# Editing a nanobody against a Paenibacillus protein

The binder covers a surface made mostly of β-strands, rich in tyrosines and acidic side chains and bordered by loops. The target is a Paenibacillus protein containing a regulator of ribonuclease activity B domain.

Target sequence: MTKYLLIVCLLSLLIGCNNTKENQSVVNVTNNKMILEQYFYSSNEEDLRELSERLKKDGYGINDFKSYELRGETEWYFYSSKEVTEDEINQEDIKSENYAKEYNVGYDGHGFPLE

Starting nanobody: QVQLVESGGGLVQAGGSLRLSCAVSGRTFSIFAAGWFRQAPGKEREFVATIKWSSGRTLYADSVKGRFTISRDTAKNMVFLQMNSLKIEDTALYYCAVSQGPGPYFPGGDEDYAYWGQGTQVTVSS

Here is the predicted structure of the unmutated complex.
Amino acid sequence: MTKYLLIVCLLSLLIGCNNTKENQSVVNVTNNKMILEQYFYSSNEEDLRELSERLKKDGYGINDFKSYELRGETEWYFYSSKEVTEDEINQEDIKSENYAKEYNVGYDGHGFPLE
Amino acid sequence: QVQLVESGGGLVQAGGSLRLSCAVSGRTFSIFAAGWFRQAPGKEREFVATIKWSSGRTLYADSVKGRFTISRDTAKNMVFLQMNSLKIEDTALYYCAVSQGPGPYFPGGDEDYAYWGQGTQVTVSS
């Protein structure tokens, strides 16, 4: 009773901050869909914005178009989002390298939303 | 879910060189950036260098710029710190760390990194 009940209580306490039980269920669904985020940057805002509009037309979500200071110069970034399966990640990296090359911007790789 | 193990620390004379390694294991597909930090006795932990995982872009603390080089091997999930022209003030416990997701776009503070190693000691003698 005590060890089993404590394990259940610990899981409940750990789960209680953002309905994590449902999130875990979504992660475990057949097809293994996940949200892939991909990061693009440039010192040239216009080039980067053109890429962001192209990606929007190609079905990507566009997030956080922002600037920050890097070594005393302004740099811009955004990240795209797209629902993918795990086996599609490598192809999306290749596509994003090609998008970045086409628009003369940088590609800083991928990530996933924090859970 | 991600584990880091540093190695390569030791005793070295001032002016010498040392190469630190950090093996990253677990769910490494989520790495956004990797960094090195250091902590001398009685001081706060300080930023040394960071590298963007995919692009390889780097940022260095002013105190190490030109002397230290961060690098990574994405195929082997390794992070490195080449330390040249070592000074006595470089003596510290050196930590490897990784971040996930975009947090600050160039993570440079302790709070920006989700996973940390146990540290490897570097001691620079005169």

All structures and binding outcomes here are computed predictions, not laboratory measurements. Numbering is sequential along each chain rather than by an antibody scheme. Each candidate is made from, and compared with, the parent: the best design so far. Edits always refer to the binder.

## Candidate 1

Problem: What does S55V do in CDR2?

Solution: The candidate is expected to be a weaker binder. Serine hydrogen-bonds to target D108, whereas valine only rests against target Y107, D108 and G109. The added packing probably does not repay the lost bond.

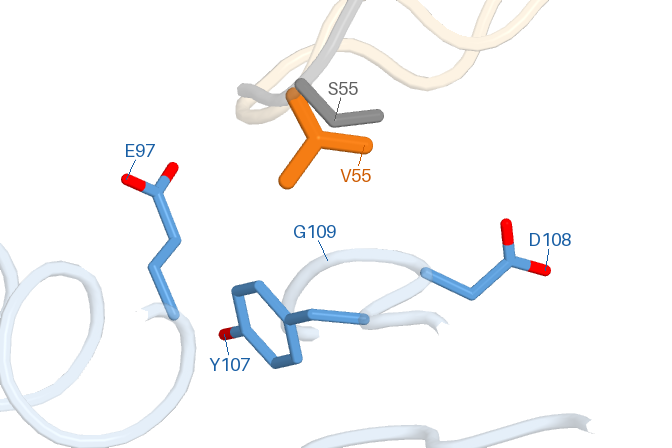
S55V, with the old binder overlaid on the new pose, shows the old side chain in gray, the new in orange and target Y107, D108 and G109 in blue. These views use one predicted model apiece and draw its polar contacts as dashes; the text follows the consensus of the predictions, so the two can differ.

## Candidate 2

Problem: How do Y105A, G108R and G109Y in CDR3 fare together?

Solution: A weaker binder is expected. Tyrosine 105 touches target Y39, Y41, Y68, Y77 and D108, hydrogen-bonding to the last; alanine reaches only Y68 and Y77. Binder positions 108 and 109 make no stable contact before or after. The losses at 105 may matter, but that edit is not isolated.

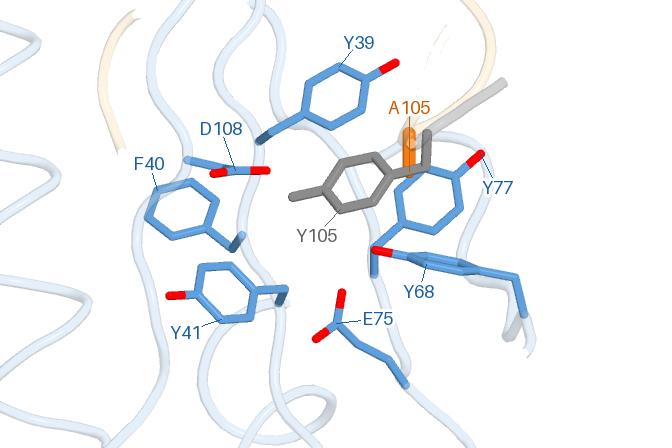
Y105A is shown with target Y39, Y41, Y68, Y77 and D108.

## Candidate 3

Problem: What follows from R57N in CDR2?

Solution: This is expected to be a much weaker binder. Arginine lies against target Y41 and forms salt bridges with target E75 and D108. Short, polar asparagine may replace neither role, though its complex is too uncertain to read contacts from.

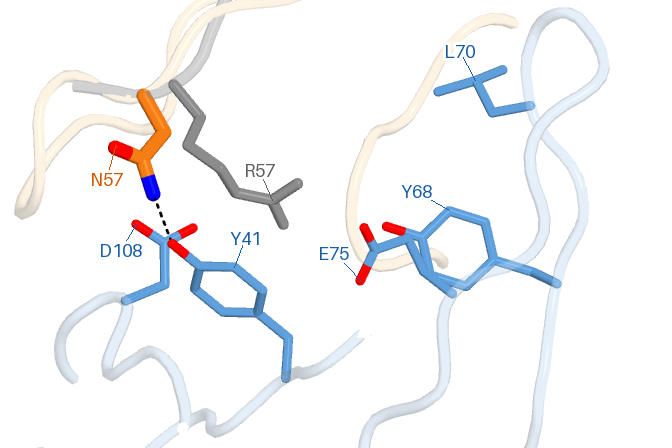
R57N is shown with target Y41, E75 and D108.

## Candidate 4

Problem: What comes of F32W in CDR1, T58Q in CDR2 and F106Y in CDR3?

Solution: Predicted binding is about unchanged, and the parent stays. Tryptophan keeps phenylalanine's contact with target Y39 and adds E37, H110 and G111. Glutamine gives up a faint touch on target R71, while position 106 still meets target Y68 and L70. Broader contact brings no clear net gain.

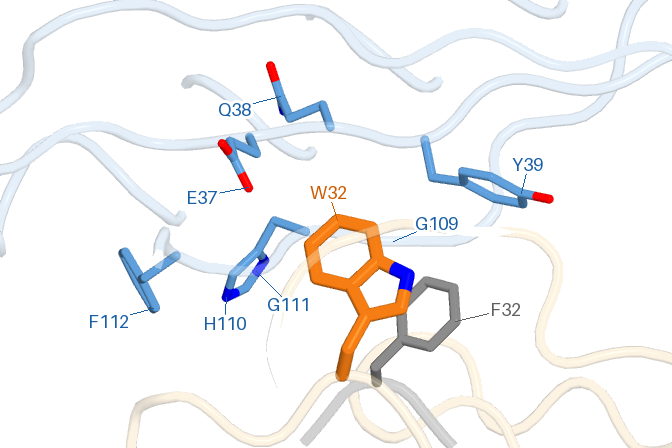
F32W is shown with target E37, Y39, H110 and G111.

## Candidate 5

Problem: How does CDR3 respond to P102G and G108R?

Solution: The candidate is expected to be a stronger binder and becomes the parent. Proline's packing on target Y39 and Y79 gives way to a hydrogen bond between the backbones of glycine and target F112. Glycine's flexibility and free backbone NH may allow this fit. Binder T58 gains a hydrogen bond to target R71, while binder R108 finds no lasting partner. This pair alone cannot assign the credit.

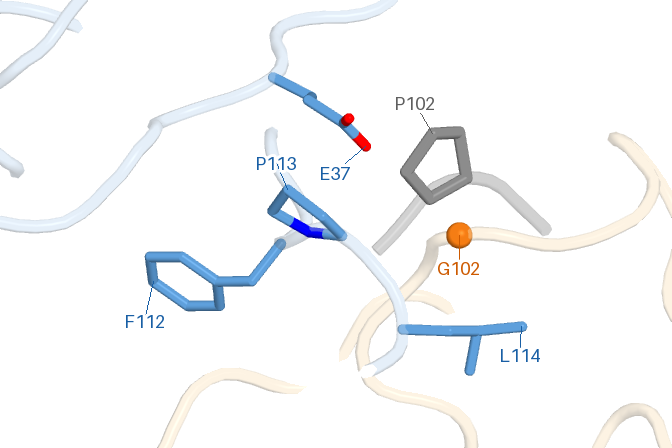
P102G, with the old binder overlaid on the new pose, is shown with target E37, F112 and P113.

## Candidate 6

Problem: What is the effect of R57H?

Solution: Expect a much weaker binder. Histidine touches target Y41 and L70 but loses arginine's hydrogen bond to target Y68 and salt bridge to E75. Binder T58 also releases target R71. A rigid, mostly neutral ring may fit this site poorly.

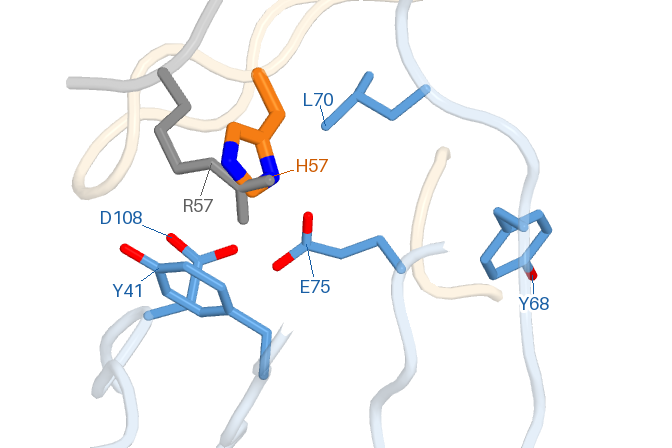
R57H is shown with target Y41, Y68, L70 and E75.

## Candidate 7

Problem: What happens with K52P in CDR2?

Solution: The prediction is a much weaker binder. Lysine packs against target D108 and pairs with its charge, whereas proline hardly reaches it. Binder S30 also loses target H110. Lost packing and a constrained CDR2 backbone are plausible causes.

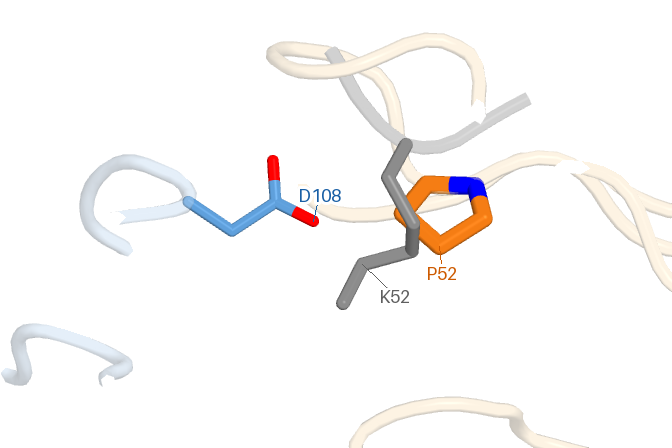
K52P is shown with target D108.

## Candidate 8

Problem: How does R57L compare with the parent?

Solution: It is expected to bind about equally well, so the parent stays. Leucine retains packing on target Y41 without arginine's bonds to Y68 and E75. Binder S55 gains packing on target Y41 and D108, while binder T58 and F106 lose target R71 and L70, respectively. Charge thus seems dispensable here. Leucine may mimic arginine's hydrocarbon stem better than asparagine or histidine, though contacts alone do not explain the gap.

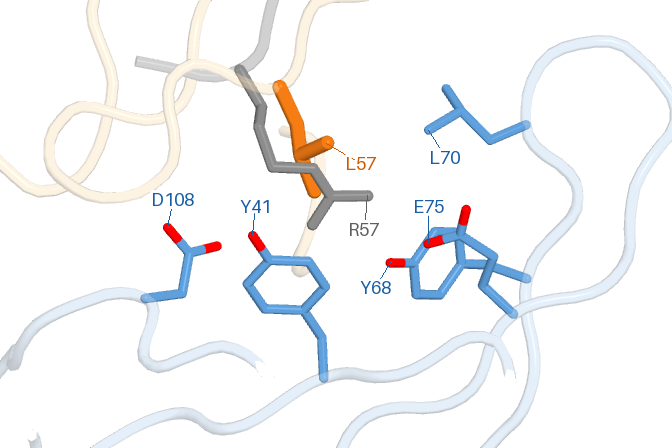
R57L is shown with target Y41, Y68 and E75.

## Candidate 9

Problem: What does G102P do on its own?

Solution: It is expected to give a much weaker binder. Proline touches target E37, Y79 and P113, but the backbone bond to F112 disappears. Because binder R108 stays, this reversal isolates position 102 and supports glycine's part in the earlier gain.

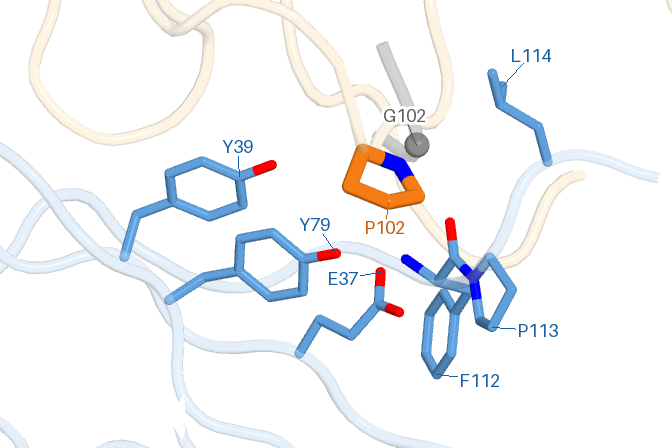
G102P is shown with target E37, Y79, F112 and P113.

## Candidate 10

Problem: How do S55D, R57K and Y105L fare?

Solution: A much weaker binder is expected, with no reliable placement on the target. In the parent, binder S55 and Y105 both hydrogen-bond to target D108. Aspartate could repel that residue, leucine lacks a hydroxyl, and lysine may not reproduce arginine's bonds to target Y68 and E75. No single cause can be identified.

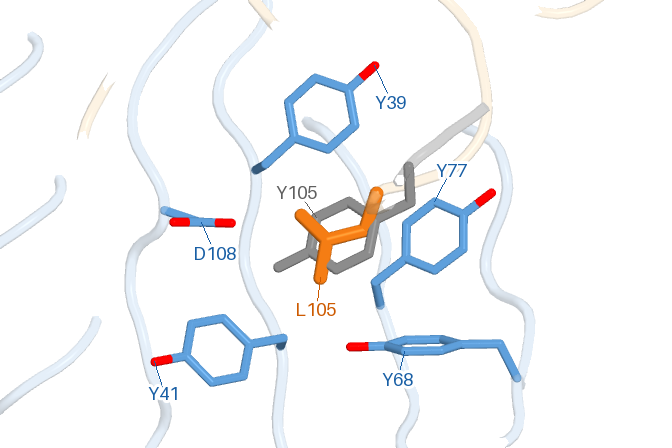
Y105L is shown with target Y39, Y41, Y68, Y77 and D108.

## Candidate 11

Problem: What results from Y105N?

Solution: This is expected to be a stronger binder, and the edit carries forward. Asparagine trades contact with target Y41 for Y39, keeps Y68, Y77 and D108, and adds a hydrogen bond to Y68 alongside the one to D108. Binder R57 regains its salt bridge to target D108, although binder S54 and S55 each lose an interaction there. A compact side chain may settle more easily among these tyrosines.

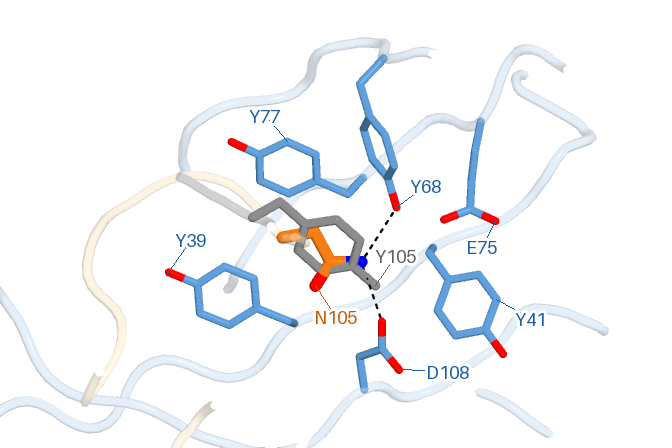
Y105N is shown with target Y39, Y68, Y77 and D108.

## Candidate 12

Problem: What do K52I, P104S and N105P do together?

Solution: They are expected to make a stronger binder, which becomes the parent. Isoleucine packs against target D108 without lysine's salt bridge. Serine 104 only grazes target Y39, where proline grazed Y39 and Y77. Proline 105 rests on target Y68 and Y77, surrendering asparagine's hydrogen bonds. Binder F32 exchanges target G111 for D108 and H110, and binder R57 nears the like-charged target R71. The contacts do not readily explain the gain; loop shape may contribute, but no edit is isolated.

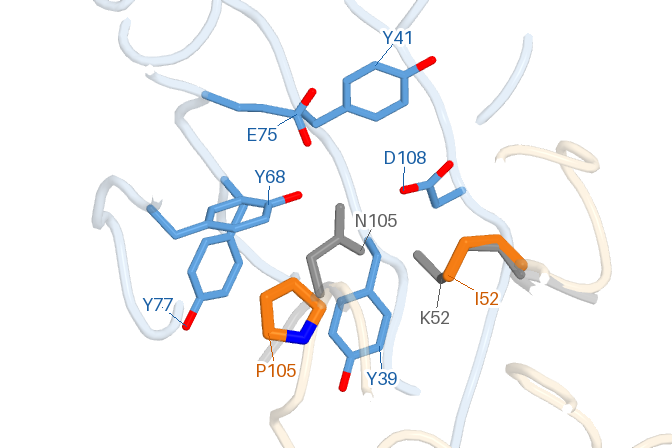
N105P and K52I are shown with target Y68, Y77 and D108.

## Candidate 13

Problem: What follows from F32W with R57S?

Solution: The pair is expected to yield a much weaker binder, and its pose is uncertain. In the parent, binder F32 touches target Y39 and D108 through H110, while binder R57 engages target Y41, E75 and D108. F32W appears in the neutral candidate 4, so suspicion falls on the short serine, although the parent now differs.

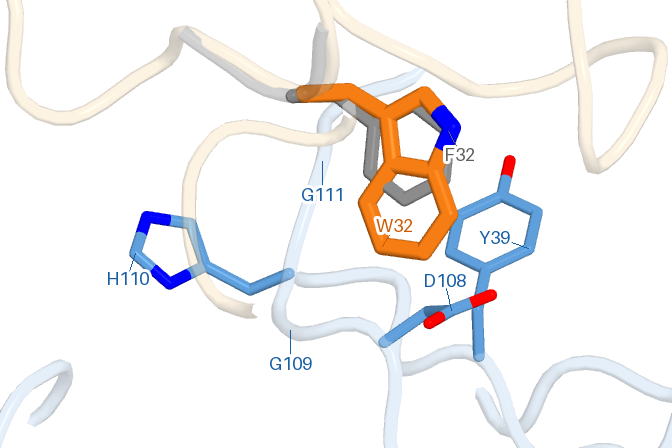
F32W, overlaid on the earlier design's pose, is shown with target Y39, D108, G109 and H110.

## Candidate 14

Problem: How do I31T in CDR1 and P105I fare?

Solution: The expectation is a weaker binder. Position 31 only brushes target H110 either way. Isoleucine 105 adds target Y39, Y41 and D108 to proline's contacts, but binder F32 loses target D108 and binder L59 loses target L70. Despite new hydrogen bonds from binder R57 and T58, extra bulk or lost rigidity may unsettle the fit; neither edit is tested alone.

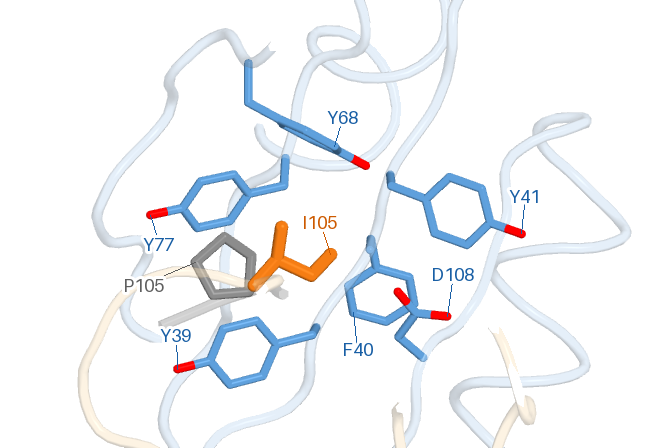
P105I is shown with target Y39, Y41, Y68, Y77 and D108.

## Candidate 15

Problem: What comes of I52R, G103P and P105L?

Solution: This is expected to be a much weaker binder, so the parent stays. Arginine adds a salt bridge and a hydrogen bond to target D108. Proline 103 shifts a backbone hydrogen bond from target Y39 to Y77 and touches Y79, while leucine 105 adds Y39. Binder F32 and L59 again lose target D108 and L70, respectively. A reshaped CDR3 may outweigh the gains, but the edits cannot be separated.

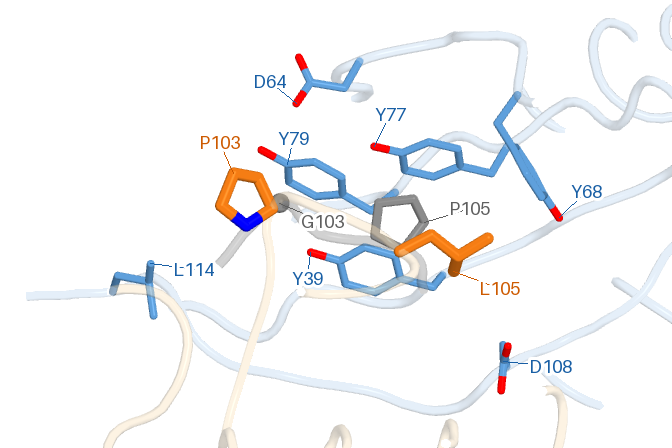
P105L and G103P are shown with target Y39, Y68, Y77 and Y79.

## What the target wants

Candidate 12 is the best design and is expected to be a much stronger binder than the start. It carries K52I, P102G, P104S, Y105P and G108R.

Final nanobody: QVQLVESGGGLVQAGGSLRLSCAVSGRTFSIFAAGWFRQAPGKEREFVATIIWSSGRTLYADSVKGRFTISRDTAKNMVFLQMNSLKIEDTALYYCAVSQGGGSPFPRGDEDYAYWGQGTQVTVSS

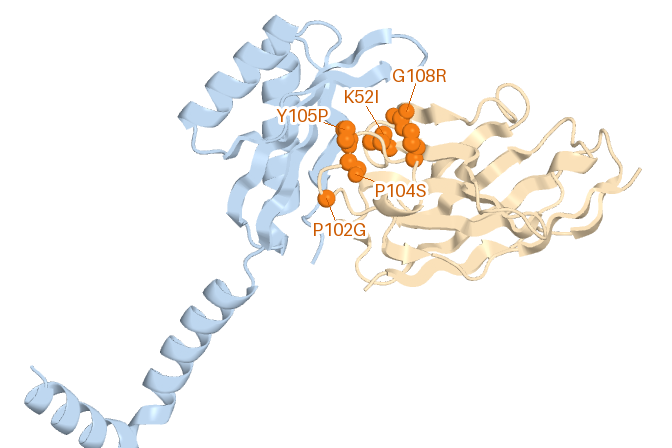
The final complex shows the target in pale blue, the binder in pale orange and side chains changed from the start as orange spheres.

In CDR3, the predictions favor glycine at 102, whose backbone bonds to target E37, Y39 and F112, beside G103 bonding to target Y39. Position 105 does best with compact asparagine or, alongside other edits, proline against target Y68 and Y77. Binder F106 covers target Y68 and L70.

In CDR2, they favor serine at 55 to hydrogen-bond with target D108, isoleucine or lysine at 52 to pack against it, and arginine or leucine at 57 against target Y41. In CDR1, aromatic F32 covers target Y39. Binder F29, against target M34, E86, I89 and F112, and binder Q100, along target F112 to L114, also contribute to the modelled interface but are never varied.

The predictions argue against proline at 52 or 102, valine at 55, and asparagine or histidine at 57. Alanine, leucine and isoleucine at 105 are suspect, though tried only in combination. Extra contacts alone do not ensure a stronger predicted binder.